The target was a VOC family protein from Streptococcus.

Target sequence: MKLNVQLKFSGNAEEAFLFYKDIFKTDLSPIYRYKDMAAMGMDNIPQNIGNYVANIMLSIGESKIIGYDAMEQDFKRSVNQDTLIHITPDSKEEAKRIFDALSDNGKVINPINQTPFGYYGSLIDKYGVGWEVLIEIV

Starting minibinder: MSERAEKALRALAEGFREAKREKGELPEVSRKFFREQLERALGEVGFSEEEIDEAEEELWPKLKKKIEERMSRFPAMAYFLMAELVVEYLQ

Predicted structure:
């Protein structure tokens, strides 16, 4: 059994996943678009979203994040911190680098810093995705 | 992409449309369904039954794994992955 995360966007999934690829320095899957799905016989695709992402995947360690753009014309991504993607980088230096990069034009919830439970920070990125960075040092 | 791969891809697309017309929706991709699509596509470009048997044995495990990895909510994804594998096999 394994757990992966699916993220729904409002037309900017590709931009978001290129941003994550640069930060995590890992492999991005081929991008599959709604026009590709239409060519394979998928019905009821709004005409204006053919270039939007139907499926994109990024590896992070042994886990994956999967993204797609909403087909709903009125979808808006909510911005809340009720669900955070928890990551454990290999070092404090890498944790700070990733935290600072993810938080660029976003909102810092907890600045990354040493705490009694480890090196910890949390943020909402510029796409409205919540992240939690922790290295348990003790 | 080769002329051979283009012919195979067109044959797959027609097979997908035909299957959808019969079922009212894109059917789930089973090994049997995959074999039927291979016969259509590879037969179009001159493969024998034995060559199609070999292709099925090699490609079915790969297709099944790719479908599982992508975890797509859209049935059409499995069809696109199938088309990519067939084109790759003909390279």
């Amino acid at each position: 059994m394994k757990l992966n995360v699916q993220l729904k966007f409002s037309g900017n999934a590709e931009e978001a996943f290129l941003f994550y690829k640069d930060i995590f320095k890992t492999d991005l899957s081929p991008i599959y678009r709604y026009k590709d799905m239409a060519a394979m016989g998928m019905d009821n695709i709004p005409q204006n979203i053919g270039n939007y992402v139907a499926n994109i995947m990024l590896s992070i360690g042994e886990s994956k994040i999967i993204g797609y753009d909403a087909m709903e014309q009125d979808f808006k991504r909510s911005v809340n911190q009720d669900t955070l993607i928890h990551i454990t980088p290999d070092s404090k230096e890498e944790a700070k680098r990733i935290f600072d990069a993810l938080s660029d034009n976003g909102k810092v919830i907890n600045p990354i810093n040493q705490t009694p439970f480890g090196y910890y920070g949390s943020l909402i990125d510029k796409y409205g995705v919540g992240w939690e960075v922790l290295i348990e040092i003790v | 992409m080769s002329e051979r791969a283009e012919k195979a891809l067109r044959a797959l697309a027609e097979g997908f449309r035909e299957a959808k017309r019969e079922k009212g929706e894109l059917p789930e991709v089973s090994r049997k369904f995959f074999r039927e699509q291979l016969e259509r596509a590879l037969g179009e470009v001159g493969f024998s039954e034995e060559e199609i048997d070999e292709a099925e044995e090699e490609l079915w495990p790969k297709l099944k794994k790719k479908i599982e990895e992508r975890m797509s909510r859209f049935p059409a994804m499995a069809y696109f992955l199938m088309a990519e594998l067939v084109v790759e096999y003909l390279q």

All structures and effects described here were computed, with designs judged at their predicted interfaces, and none was measured.

The first candidate carried F16R + R70H, in helices 1 and 3 of the binder. The starting design could not be placed reliably on the target, so the old residues had no assignable contacts. Predicted binding was enhanced, and this became the current lead. Arg16 lay against target Met40 and hydrogen-bonded to its backbone. His70 nestled among target Tyr32, Asn55 and Met57, bonding to Asn55 through both side chain and backbone. Either polar anchor may have helped settle the binder.

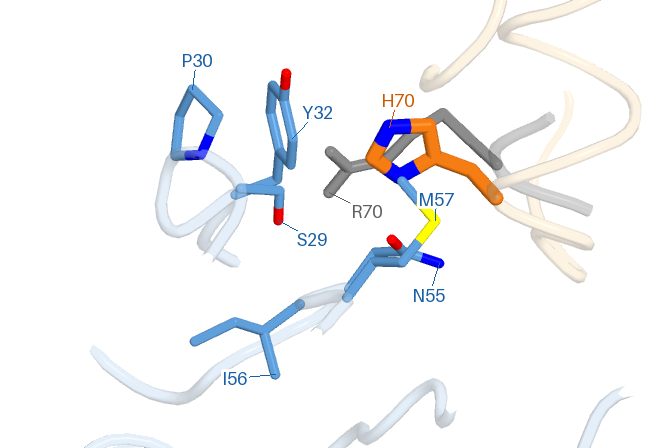
R70H near target Tyr32, Asn55 and Met57, with the old side chain gray, the new one orange and target residues blue. In every panel, a dashed line is a polar contact in that particular model; the discussion ignores those that don't recur across predictions.

Next came R16K + L26Q + F74M. Arg16 held target Met40, and in the binder's loops Leu26 grazed target Met40 to Met42 while Phe74 rested against target Tyr34, Met42, Ala54 and Met71. According to the prediction, the binder became far worse at holding the target. No dependable complex emerged. Flexible methionine may have filled that hydrophobic patch less well than a ring, though the other mutations could also have been responsible.

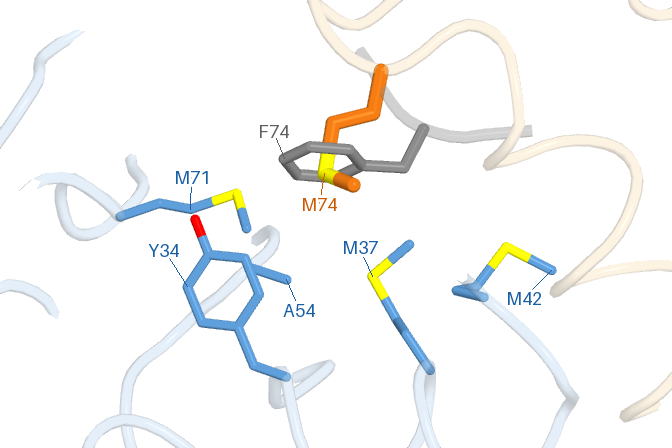
F74M beside target Tyr34, Met42, Ala54 and Met71.

Logged R16M + L26I + E69Q. Arg16 and Leu26 sat by target Met40, and Glu69 in helix 3 touched target Met57 and Lys64. Predicted affinity worsened sharply, and the binder's position became uncertain. Removing a hydrogen-bond donor at 16 and a negative charge near the lysine were both plausible costs.

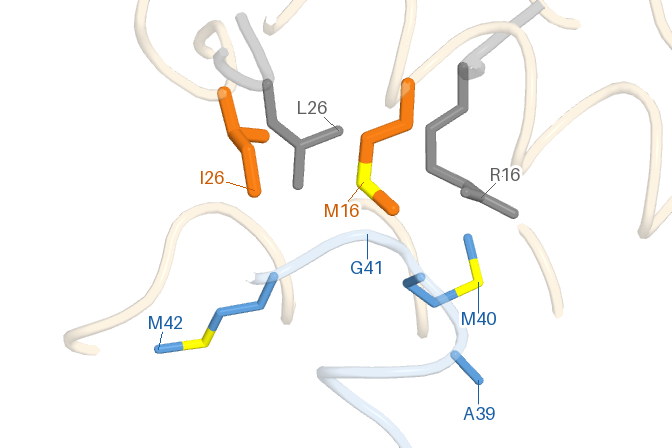
R16M + L26I near target Met40, Gly41 and Met42.

R73H + A76G + F80W was examined. Loop residue Arg73 leaned on target Tyr68. In helix 4, Ala76 touched target Met37, and Phe80 met target Tyr32, Asp36, Met37 and Met40. Modelled binding was greatly diminished, with no trustworthy arrangement. Glycine may have loosened the helix, or tryptophan may have crowded the site.

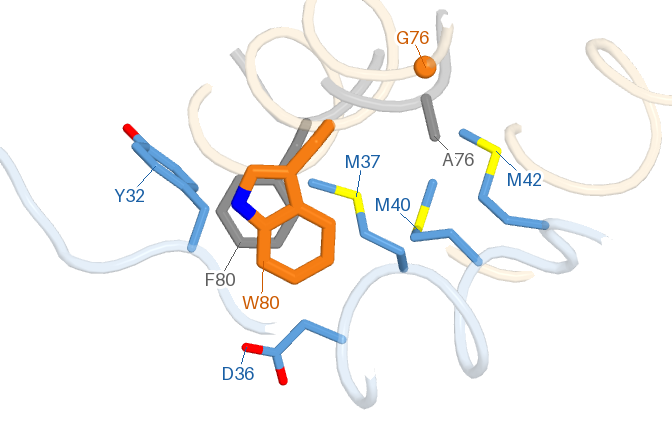
F80W + A76G facing target Tyr32, Asp36, Met37 and Met40.

The next candidate was K20H + H70L + M71A. Lys20 in helix 1 bonded to the backbone of target Gly41 and formed a salt bridge with target Asp43. His70 bonded to target Asn55, while the binder's Met71 touched target Asn4 and Ile66 and made a backbone bond to Gln6. The prediction had it holding the target less well, without a settled placement. Leucine cannot supply histidine's side-chain hydrogen bond, which may have contributed.

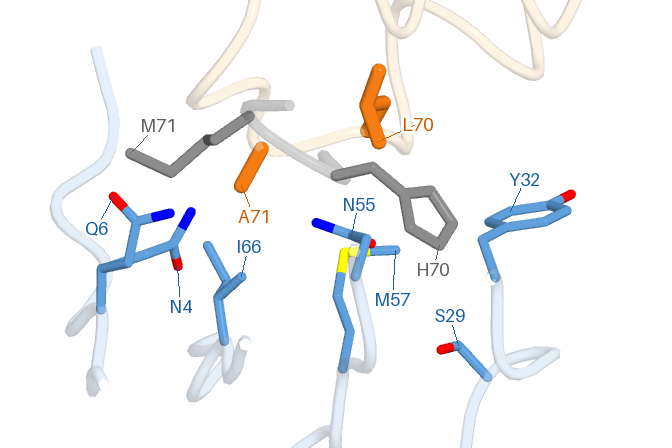
H70L + M71A near target Asn4, Gln6, Tyr32, Asn55 and Ile66.

Logged E69D + A76E + M77L. Glu69 touched target Met57 and Lys64, Ala76 touched target Met37, and Met77 in helix 4 lay against target Tyr32, Met37 and Asn55. Predicted affinity improved greatly, making this the current lead. Asp69 formed a salt bridge with target Lys64, Glu76 stretched across target Met37, Met40 and Met42, and Leu77 kept its predecessor's partners. The new ion pair and broader methionine coverage probably outweighed the loss of Lys20's bonds, though no mutation could be credited alone.

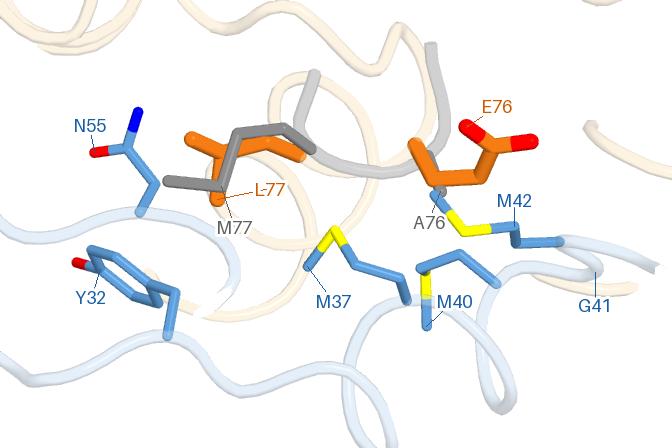
M77L + A76E against target Tyr32, Met37, Met40, Met42 and Asn55.

Y79K + E84T was examined in helix 4, where Tyr79 covered target Met40 and Glu84 touched and hydrogen-bonded to target Tyr32. Computed binding fell steeply, and the binder could not be located with confidence. Lysine lacks a flat face for methionine, and threonine may have been too short to reach the tyrosine.

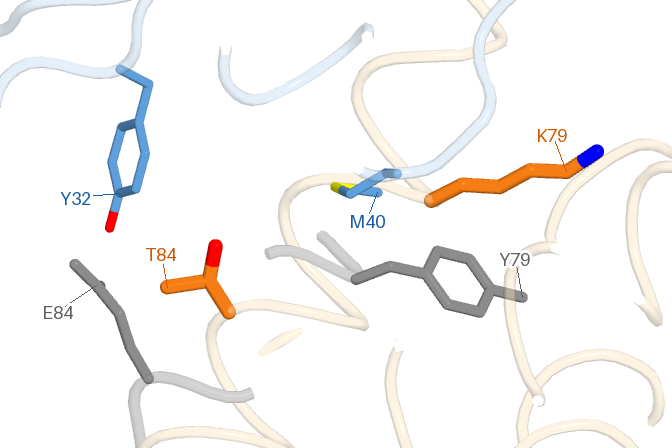
E84T + Y79K beside target Tyr32 and Met40.

Then came F74H + E76Y. Phe74 occupied the patch around target Tyr34, and Glu76 spanned target Met37, Met40 and Met42. This binder was predicted to be much worse at holding the target. His74 touched target Met37 and Met42 but gave up Tyr34, Ala54 and Met71. Tyr76 added target Gly41 and Phe80 picked up target Met37, while Glu84 stopped packing against target Tyr32. The additions apparently did not compensate for a smaller, more polar ring at 74.

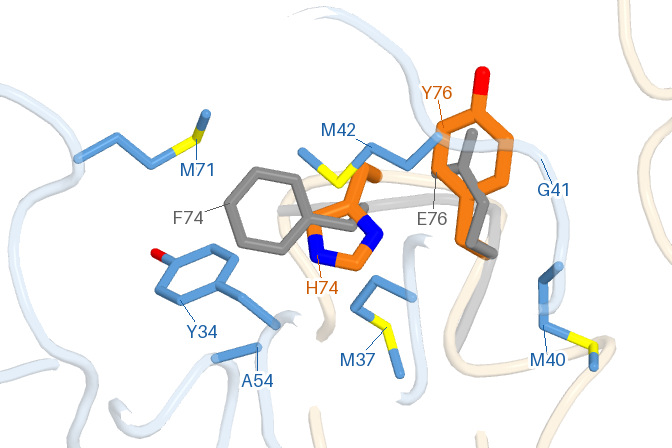
E76Y + F74H among target Tyr34, Met37, Met40, Met42 and Met71.

Logged R16F + E76N, replacing the arginine bonded to target Met40 and the glutamate lying across the neighbouring methionines. Predicted affinity worsened markedly, leaving no credible binding geometry. Phenylalanine cannot make that bond, and asparagine probably brought a polar group too close to a greasy surface.

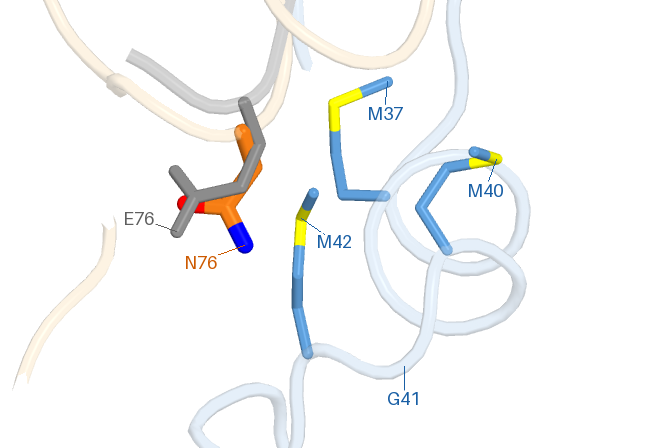
E76N near target Met37, Met40 and Met42.

R73M + E76D was examined, altering the binder's contacts with target Tyr68 and the methionine cluster. Modelled binding was strongly diminished, and the docking was unreliable. Aspartate keeps glutamate's charge but has less hydrocarbon to offer and suits helices less well, a possible cost alongside the loss of Arg73.

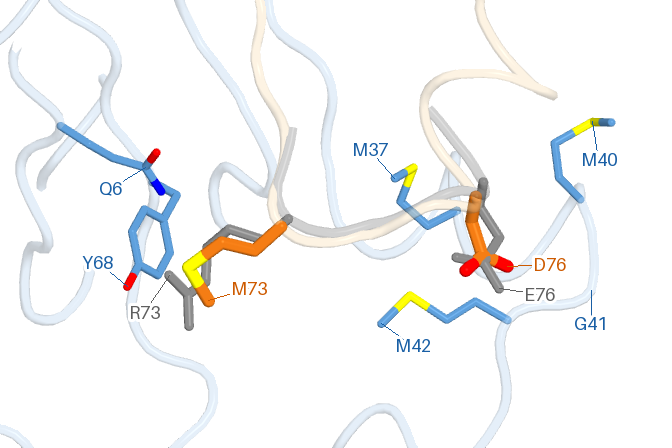
E76D + R73M near target Met37, Met40, Met42 and Tyr68.

The following candidate combined D69K + H70Y + L81F. Asp69 paired with target Lys64, His70 bonded to target Asn55, and Leu81 in helix 4 touched target Tyr32. According to the prediction, its hold on the target was far poorer. No convincing complex formed. Lysine facing lysine would repel, and the larger rings may have crowded target Tyr32.

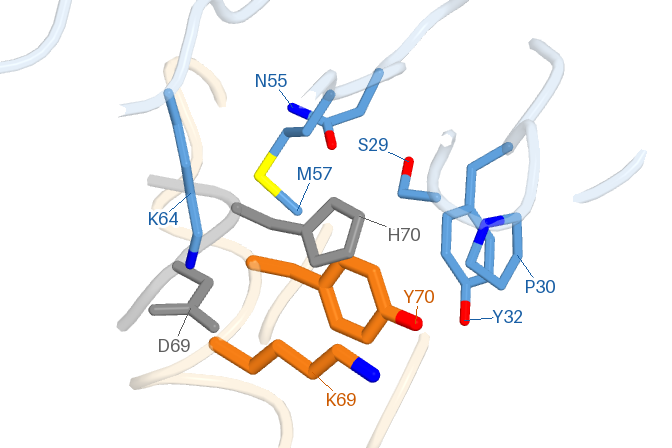
H70Y + D69K near target Tyr32, Asn55, Met57 and Lys64.

Logged H70R + R73G, at the histidine beside target Tyr32, Asn55 and Met57 and the arginine on target Tyr68. Predicted affinity dropped heavily. As in the starting design, which also had Arg70, placement was uncertain. That suggested a preference for compact histidine, although glycine also removed the side chain at 73.

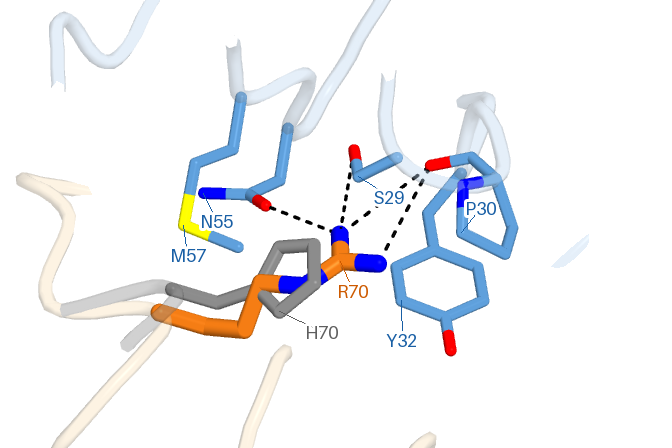
H70R beside target Ser29, Tyr32, Asn55 and Met57.

D69K + E76D was examined, changing the partner of target Lys64 and the residue covering target Met37, Met40 and Met42. Computed binding was severely diminished, with no clear orientation. Charge repulsion and poorer methionine coverage were likely costs, but their shares could not be separated.

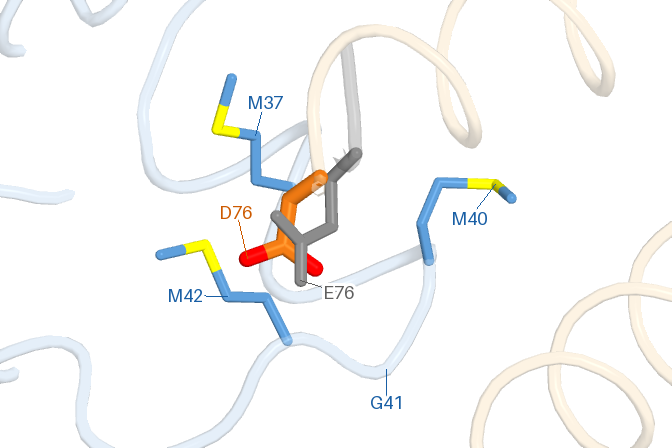
E76D facing target Met37, Met40 and Met42.

Next was M71A + L81I. The binder's Met71 touched target Ile66 and bonded through its backbone to target Gln6, while Leu81 touched target Tyr32. The binder was predicted to hold the target better and became the current lead. Ala71 kept the backbone bond but left Ile66, Ile81 stayed on Tyr32, and His70 gained contact with target Ser29. The smaller residue may have let the binder settle differently. M71A was thus tolerated here, so its earlier partners, K20H + H70L, looked the likelier cause of that setback.

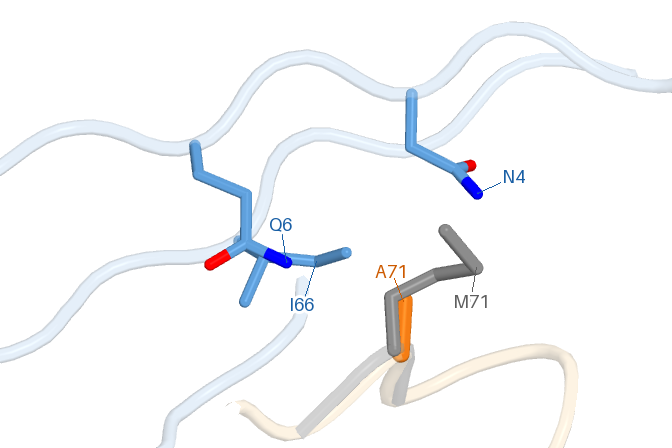
M71A near target Asn4, Gln6 and Ile66.

Logged R16F + K65R + I81L. Arg16 bonded to target Met40, Lys65 in helix 3 sat near the like-charged target Lys64, and Ile81 touched target Tyr32. Predicted affinity worsened. Phe16 still touched Met40 without the hydrogen bond, Arg65 made no consistent contact, and Leu81 remained on Tyr32. His70 gained a bond to target Asn55 but stopped packing against Ser29. Arg16 therefore seemed helpful, though not essential for docking.

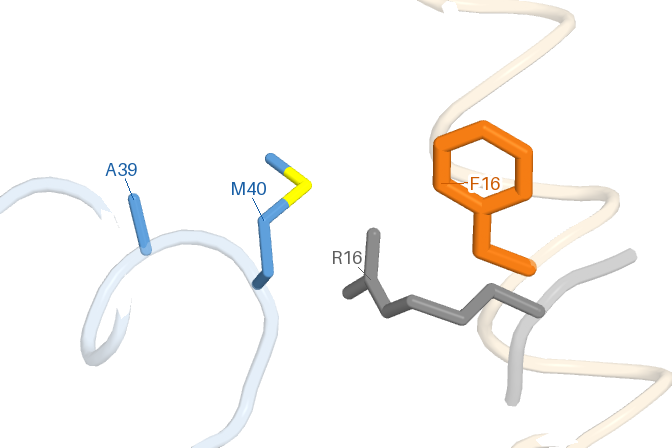
R16F beside target Ala39 and Met40.

D69Q + L77Y + I81L was examined. Asp69 paired with target Lys64, Leu77 fitted among target Tyr32, Met37 and Asn55, and Ile81 touched target Tyr32. Modelled binding was much diminished, and no reliable structure of the complex resulted. Since earlier leads had carried Leu81, the lost salt bridge or the bulk of Tyr77 seemed more likely responsible.

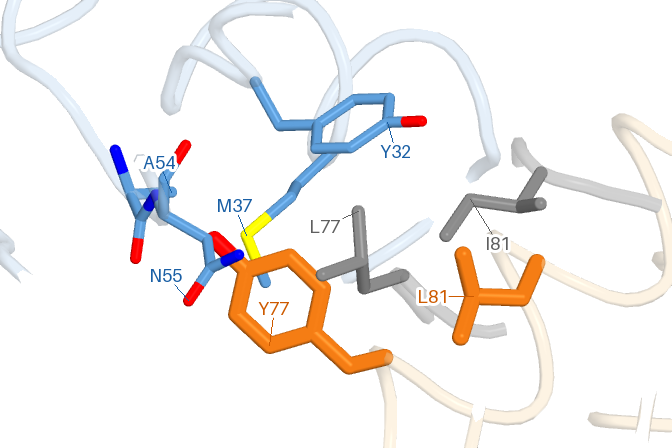
L77Y + I81L near target Tyr32, Met37 and Asn55.

The best design overall carried F16R + E69D + R70H + M71A + A76E + M77L + L81I. It had a confidently modelled interface and was predicted to bind far better than the start.

Final sequence: MSERAEKALRALAEGRREAKREKGELPEVSRKFFREQLERALGEVGFSEEEIDEAEEELWPKLKKKIEDHASRFPELAYFIMAELVVEYLQ

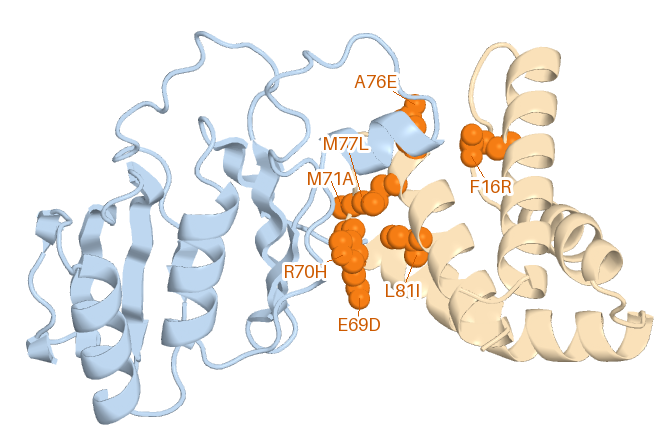
The final complex, with the target pale blue, the binder pale orange and side chains that differ from the start as orange spheres.

The predictions favored broad coverage of the target's exposed methionines and tyrosines. On the binder, that meant Phe74 in the Tyr34 patch, aromatic Tyr79 and Phe80 against Met40, long Glu76 across the methionine cluster, and medium-sized aliphatic Leu77 and Ile81 against Tyr32. Polar anchors accompanied this core: Arg16 to the target's Met40 backbone, Asp69 to Lys64, His70 to Ser29 and Asn55, and Glu84 to Tyr32. Arg73 rested on target Tyr68, and alanine sufficed at 71, where the backbone bonded to target Gln6.

The predictions disfavored candidates with neutral or positive residues at binder position 69, replacements for His70, Arg73 or Phe74, short polar residues at 76, or larger rings at 77, 80 and 81. Because every candidate combined mutations, these preferences remained inferences.